# Side-chain swaps in a minibinder against a helix-turn-helix domain-containing protein

The target is a helix-turn-helix domain-containing protein.

Target sequence: MTAITNVGDFVVALPPRDIWLTDEQAATFLSYSLVHFKSHVICLGDFPAPRYIMANSKGRRWNLESISKWLRNRPETTKKVVGRPRKI

Starting minibinder, the first parent sequence: MSERERREFYKRRFRRLIRRLRREIREKGIDPFFAEILRIREELINKYDFSEKQLKTLIEIAELILERVLQ

Folding the sequences together gives this model.
């Protein structure tokens, strides 16, 4: 009997009506460095699950609406990882 | 064009894209959630010093959203 529920089972066609971001696009959208996004943010228990169009991180895609809702629902007074602070 | 001038160019382009996108969302009666997201992003570029690369990536994302809205 072959198990069909594993990482490969998440390799599916993306719903065409949704907007799907790569890791780099998602990190930039959320104002995180790519390194921080990949090493920490996606491991958070409340962070939305990705979809895979290939069975590797290059095929990993993040639903724009899902990560936007996650960002909106975070405590707004906690630290944000953004671009460098403006010089005065 | 200096680096500061290039960044200001991309900031203006992003702001213009966001204004157009928010107008299209409002006029088409599309879920205002996207407008809220874009307002937050626009607020961040006004408060923080984003690099040219980061600004170009934000523009790419805004263009993806606009393409979907216009379909």
């Amino acid at each position: 009997m072959t198990a069909i529920t594993n990482v490969g089972d998440f390799v599916v066609a993306l719903p065409p009506r949704d907007i799907w971001l790569t890791d780099e696009q998602a990190a930039t959208f959320l104002s995180y460095s790519l390194v921080h996004f990949k090493s920490h943010v996606i491991c958070l228990g409340d962070f939305p699950a990705p979809r895979y169009i290939m069975a590797n991180s290059k095929g990993r895609r993040w639903n724009l609406e899902s990560i936007s809702k996650w960002l909106r629902n975070r405590p707004e007074t906690t630290k944000k990882v953004v671009g460098r602070p403006r010089k005065i | 064009m200096s680096e500061r001038e290039r960044r200001e160019f991309y900031k203006r382009r992003f702001r213009r894209l966001i204004r157009r996108l928010r107008r299209e969302i409002r006029e088409k009666g599309i879920d205002p959630f996207f407008a809220e997201i874009l307002r937050i992003r626009e607020e961040l570029i006004n408060k923080y010093d984003f690099s040219e690369k980061q600004l170009k990536t934000l523009i790419e994302i805004a263009e993806l959203i606009l393409e979907r809205v216009l379909q």

Nothing here is measured; all structures and effects are predicted.

## 1. I45L/K53R/I61K

Binder Ile45 has no steady contact, Lys53 forms a salt bridge with target Glu24, and Ile61 rests on target Leu21, Gln25 and Phe29. If the I45L/K53R/I61K mutant were built, would it outbind the parent sequence?

Probably not; it is predicted to fall far short, with no reliable pose. Putting charged Lys61 on a largely hydrophobic patch is a plausible cause, though the swaps cannot be separated. The parent stays.

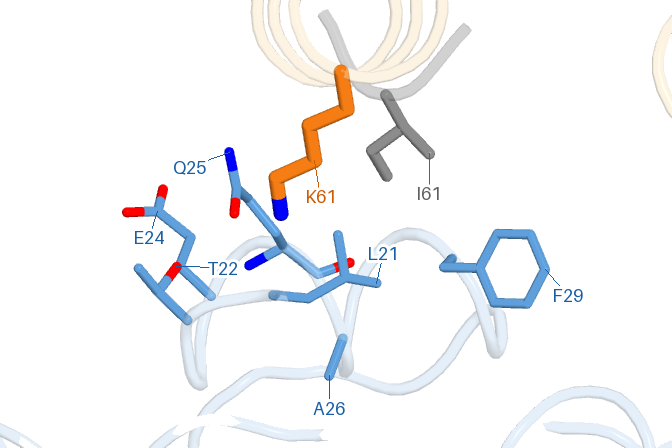
I61K on the parent's pose near target Leu21, Gln25 and Phe29, with the old side chain gray, the new one orange and target residues blue. Each close-up shows one of several predicted models, with close polar atoms joined by dashes; a bond that most other predictions lack is treated as absent in the text.

## 2. R68Y

Arg68, in binder helix 3, touches target Arg17 and Ile19 and hydrogen-bonds to the Arg17 backbone, despite their like charges. Does R68Y improve binding?

No, predicted binding is worse, and the swap is dropped. The mutant cannot be placed with confidence. Losing the hydrogen bond may cost more than relieving the repulsion gains.

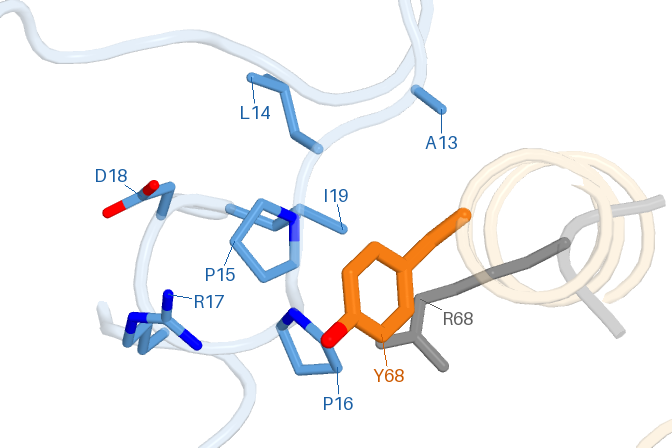
R68Y beside target Pro16, Arg17, Asp18 and Ile19.

## 3. T57Y

Thr57, in binder helix 3, sits against target Gln25 and Thr28. After T57Y, does binding go down?

Yes, predicted binding falls sharply, so threonine stays. No dependable pose emerges, perhaps because a bulky ring cannot fit where the two helices meet.

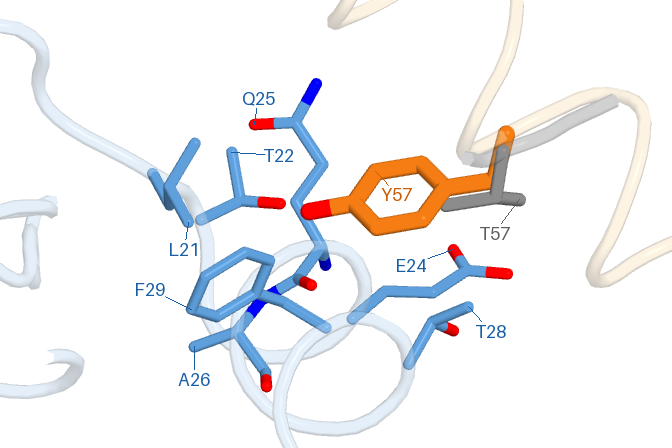
T57Y on the parent's pose, near target Gln25 and Thr28.

## 4. N46T

Asn46, in binder helix 2, makes no lasting contact with the target. Would an N46T mutant beat the parent sequence?

Probably not; it is expected to bind less well and is set aside. Its placement is uncertain, and the contacts do not explain the loss.

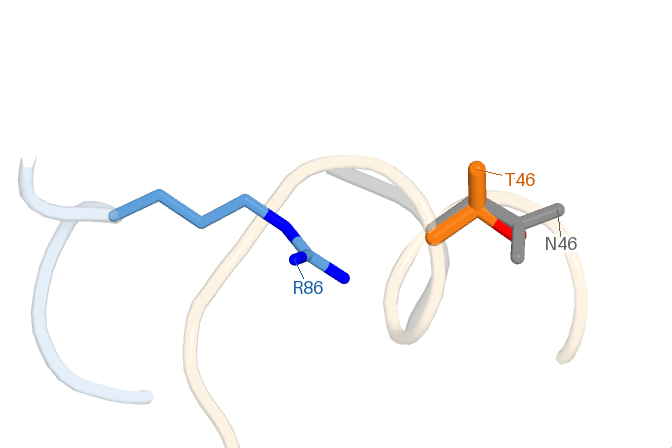
N46T on the parent's pose, with target Arg86.

## 5. R41W

Arg41, in binder helix 2, hydrogen-bonds to the backbone of target Phe29. Does R41W make the binder hold better?

No, modelled binding weakens, and the parent is kept. No clear pose is found. Tryptophan's rigid bulk may fit poorly where a flexible arginine lies.

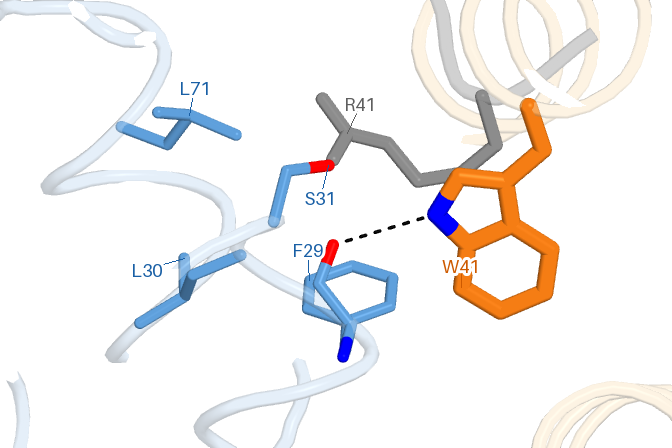
R41W near target Phe29, Leu30, Ser31 and Leu71.

## 6. K11M/D49V/I61F

Binder Lys11 lies near the like charge of target Arg86. Binder loop residue Asp49 touches that arginine and shares a backbone hydrogen bond with target Arg84, while Ile61 covers target Leu21, Gln25 and Phe29. Does binding drop after K11M/D49V/I61F?

Yes, it is predicted to drop steeply, and no swap is kept. The complex has no trustworthy pose. Phe61 may be too large for its site, but either other swap could be responsible.

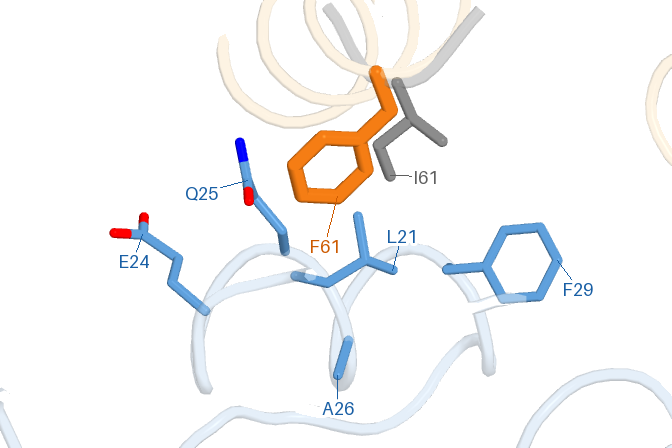
I61F on the parent's pose, near target Leu21, Gln25 and Phe29.

## 7. F34W

Phe34, in binder helix 2, leans on target Leu64. If built, would the F34W mutant outbind the parent sequence?

Most likely, yes; the predicted gain is large, and it becomes the parent. Trp34 reaches target Leu64 and Glu65. Binder Glu36 gains a salt bridge to target Arg72, Arg41 a hydrogen bond to the target Leu30 backbone, and Gln54 a contact with target Thr28, though binder Ile61 and Ile65 lose some packing. The broader ring may seat helix 2 more firmly.

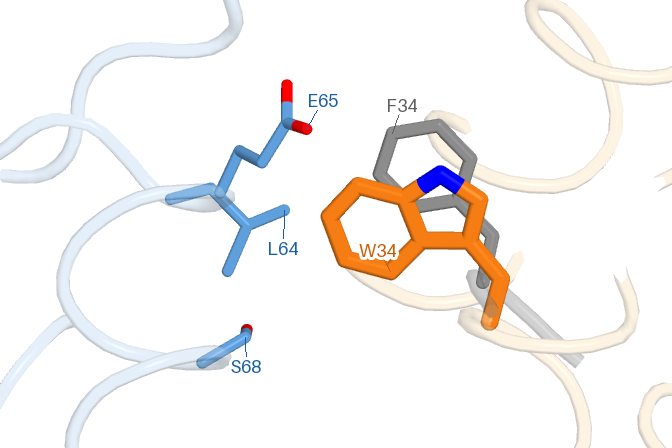
F34W beside target Leu64, Glu65 and Ser68.

## 8. W34F/I37L

In binder helix 2, Trp34 touches target Leu64 and Glu65, and Ile37 touches target Phe29 and Ser68. Does W34F/I37L strengthen binding?

No, computed binding is far worse, and the parent stands. No convincing pose remains. Undoing the helpful tryptophan swap probably contributes, and the different branching of Leu37 may add to the loss.

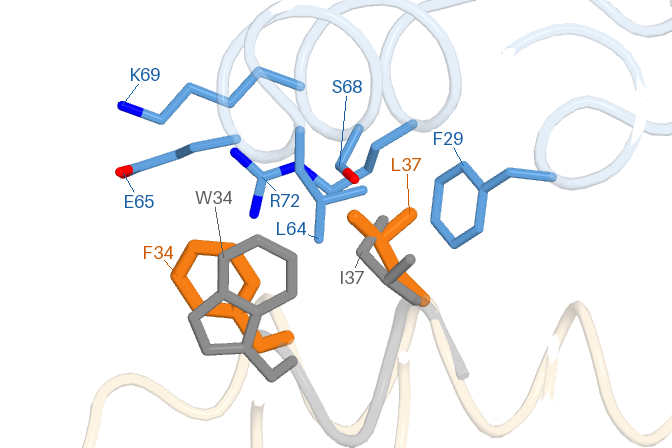
W34F/I37L on the parent's pose, near target Phe29, Leu64, Glu65 and Ser68.

## 9. R68Y

With Trp34 in place, binder Arg68 only grazes target Arg17, Asp18 and Ile19. After R68Y, does binding decline?

Yes, predicted binding declines greatly, so arginine remains. The mutant has no settled placement, and such light contacts do not explain so large a loss.

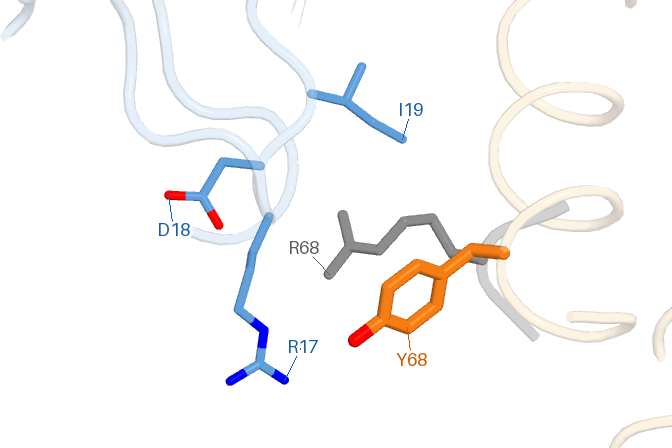
R68Y on the parent's pose, beside target Arg17, Asp18 and Ile19.

## 10. I30G

Binder Ile30 lies in the loop before helix 2, with no steady target contact. Would an I30G mutant beat the parent sequence?

Most likely, yes; it is predicted to bind better and is carried forward. Gly30 makes no steady contact either, so any benefit seems indirect. Glycine allows backbone angles that isoleucine cannot easily adopt, which may ease the turn.

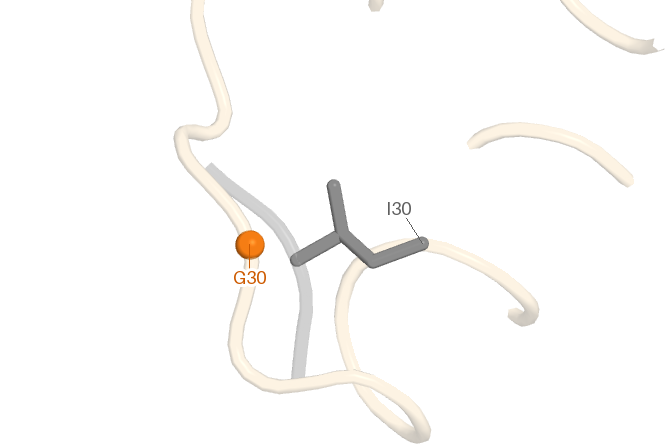
I30G, with no target residue close enough to draw.

## 11. R68Y

In the Gly30 parent, binder Arg68 forms a salt bridge with target Glu65. Does R68Y improve binding here?

No, modelled binding is worse, and the swap is discarded. Tyr68 lies against target Pro15 and Pro16, and binder Trp34 also reaches Pro16. Meanwhile binder Arg41 loses its packing with target Phe29 and its bond to the Leu30 backbone. These losses and the missing salt bridge probably outweigh the proline contacts.

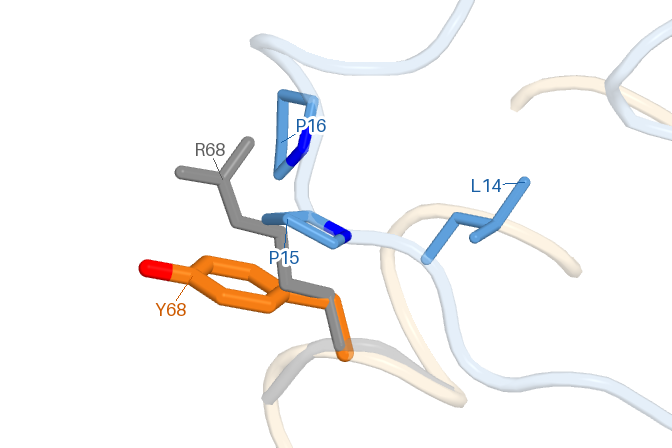
R68Y in the mutant's pose, near target Leu14, Pro15 and Pro16.

## 12. R41L/L44R/L55I

Binder Arg41 hydrogen-bonds to target Ser31 and the backbones of Phe29 and Leu30, and touches Phe29 and Leu71. Binder Leu44 just brushes target Ser31, and Leu55 in helix 3 has no steady contact. Does binding fall after R41L/L44R/L55I?

No, predicted binding rises instead, giving a new parent sequence. Leu41 rests on target Phe29, while Arg44 hydrogen-bonds to that residue's backbone and to target Ser31. The binder shifts: its Asp31 pairs with target Arg17, and its Phe33 leaves target Ser68, Lys69 and Arg72 for Arg17 and Glu65. Arg44 appears to inherit part of Arg41's polar role, but no single swap can be credited.

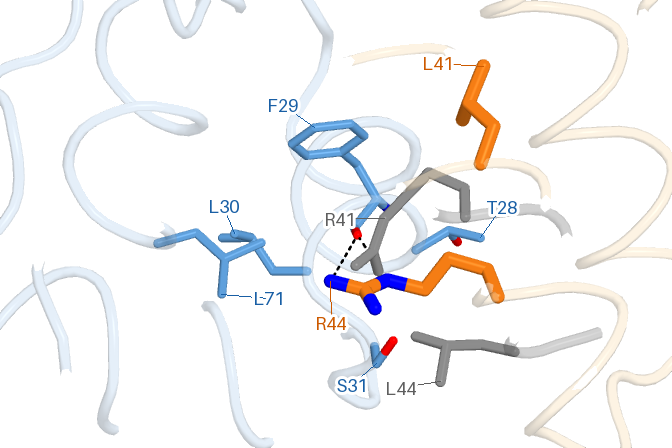
R41L/L44R in the mutant's pose, near target Phe29, Leu30 and Ser31.

## 13. I37L

Binder Ile37 now spans target Phe29 and Leu64. Assuming the I37L mutant were built, would it outbind the parent sequence?

Probably not; it is predicted to fall far short, so isoleucine stays. Leu37 keeps target Phe29 but misses Leu64, the pose shifts, and binder Asp31 loses its salt bridge to target Arg17. Since the two side chains are isomers, shape seems to matter here beyond hydrophobicity.

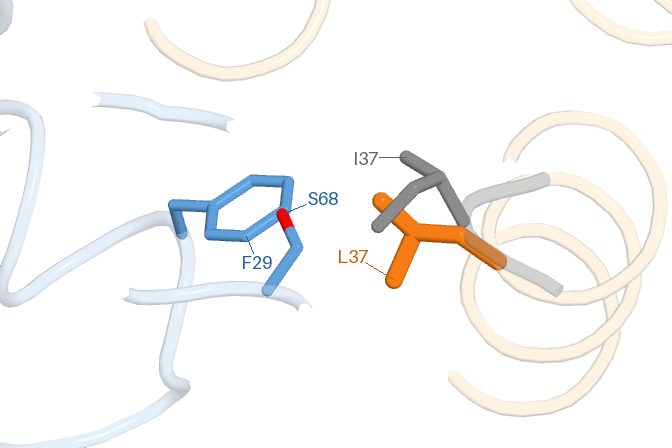
I37L in the mutant's pose, near target Phe29 and Ser68.

## 14. R44I

Arg44, in binder helix 2, touches target Ser31 and hydrogen-bonds to it and to the Phe29 backbone. Does R44I make binding better?

No, predicted binding stays about the same, and the parent is retained. Ile44 lies against target Phe29, so hydrophobic contact may compensate for the lost hydrogen bonds.

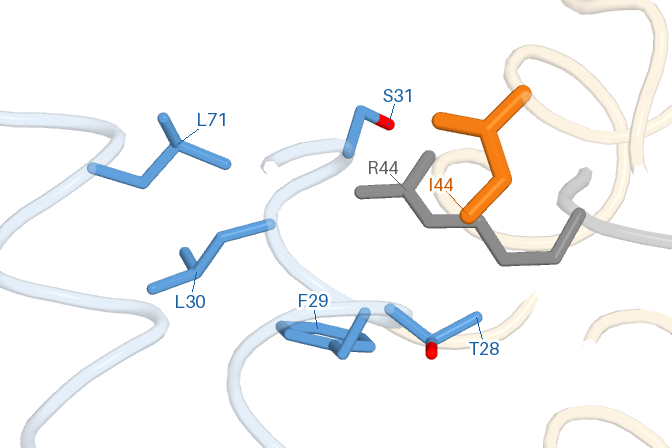
R44I near target Phe29, Leu30 and Ser31.

## 15. L58K

Leu58, in binder helix 3, rests on target Thr28. After L58K, does binding go down?

Yes, computed binding goes down a long way, and leucine is kept. Lys58 hydrogen-bonds to target Ser31 and the Thr28 backbone, but the binder moves. Its Phe33 returns to target Ser68, Lys69 and Arg72, and its Asp31 parts from target Arg17. The new bonds probably cannot repay that rearrangement and the partial burial of a charge.

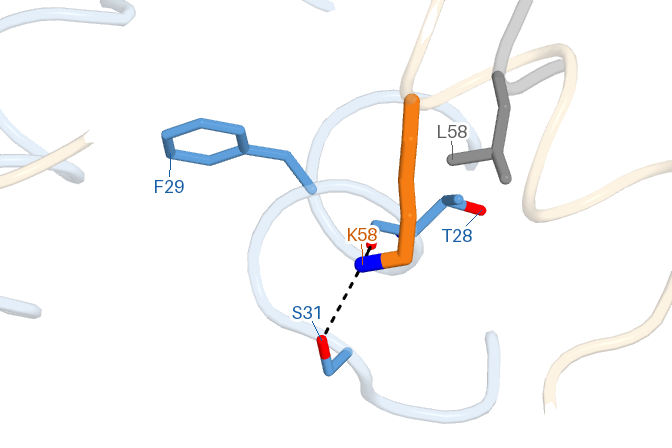
L58K beside target Thr28, Phe29 and Ser31.

## 16. W34F/R68Y

Binder Trp34 now lies on target Arg17 and Ile19, while binder Arg68 touches target Ile19 and hydrogen-bonds to the Asp18 backbone. Would a W34F/R68Y mutant beat the parent sequence?

Most likely, yes; predicted binding improves, and both swaps are adopted. Phe34 keeps the tryptophan's partners, and Tyr68 spreads across target Arg17, Asp18 and Ile19. Binder Ile61 gains contact with target Phe29, while binder Leu64 loses target Ile19. R68Y alone hurts in earlier parents, so the shifted pose or the smaller ring at 34 may make room for it; the two explanations remain entangled.

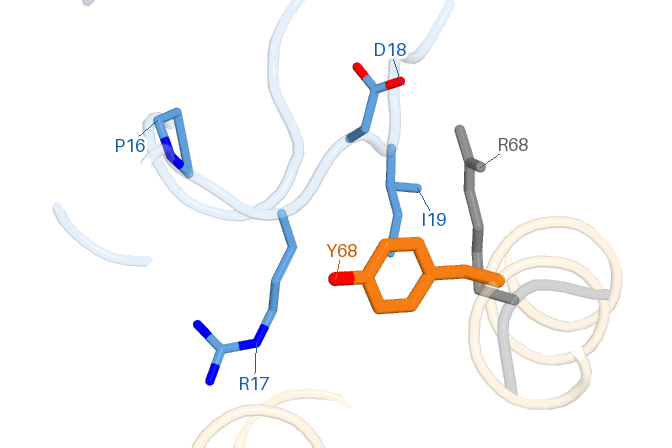
R68Y alongside target Pro16, Arg17, Asp18 and Ile19.

## 17. D31P/R44H

Binder loop residue Asp31 forms a salt bridge with target Arg17, and binder Arg44 touches and hydrogen-bonds to target Phe29 and Ser31. Does binding weaken after D31P/R44H?

Yes, it is predicted to weaken greatly, and the parent stands. Pro31 has no steady contact, and binder Phe33 and Phe34 both lose target Arg17. His44 still bonds to the target Phe29 backbone and touches Leu30 and Ser31. Because position 44 tolerates isoleucine, D31P is the likelier cause, though it is not tested alone.

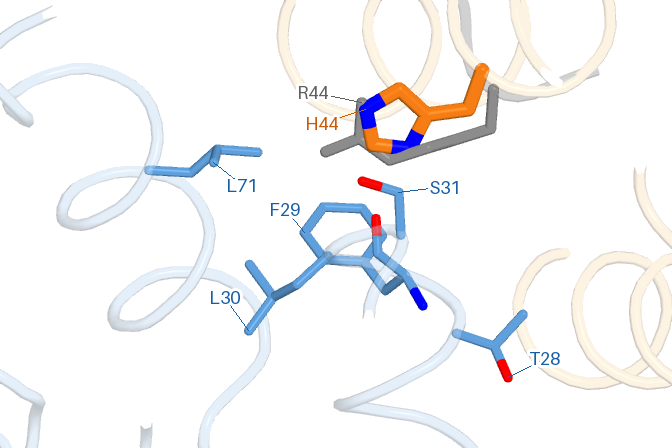
R44H in the mutant's pose, near target Phe29, Leu30 and Ser31.

## What the predictions favor

The best design is mutant 16, which differs from the start by I30G/R41L/L44R/L55I/R68Y and is predicted to bind far better, with a confidently modelled interface.

Final sequence: MSERERREFYKRRFRRLIRRLRREIREKGGDPFFAEILRILEERINKYDFSEKQIKTLIEIAELILEYVLQ

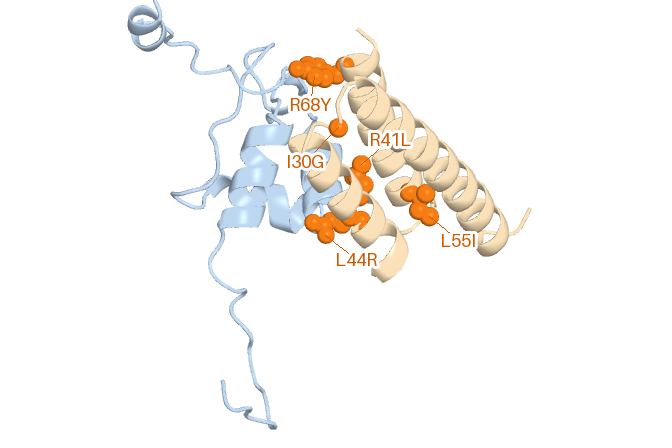
The final complex, with the target pale blue, the binder pale orange and side chains that differ from the start as orange spheres.

The predictions favor aliphatic side chains around target Phe29, supplied by binder Ile37, Ile40, Leu41 and Ile61. Ile37 also joins binder Ile65 against target Leu64. Nearby, binder Phe50, Leu58 and a compact Thr57 cover target Thr28.

At the target loop from Arg17 to Ile19, they favor aromatic rings at binder positions 33, 34 and 68, with an acidic Asp31 facing target Arg17 and glycine just before it. The preferred residues at 34 and 68 appear to depend on the pose and their neighbors. Polar contacts complete the interface: binder Lys53 with target Glu24, Glu60 with target Gln25, and Arg44 with target Ser31, although isoleucine serves about as well at 44.

The predictions argue against leucine at binder position 37, tryptophan at 41, threonine at 46, tyrosine at 57 and lysine at 58. Less certainly, since the evidence comes from combined swaps, they also favor leaving binder Ile61 and Asp31 unchanged.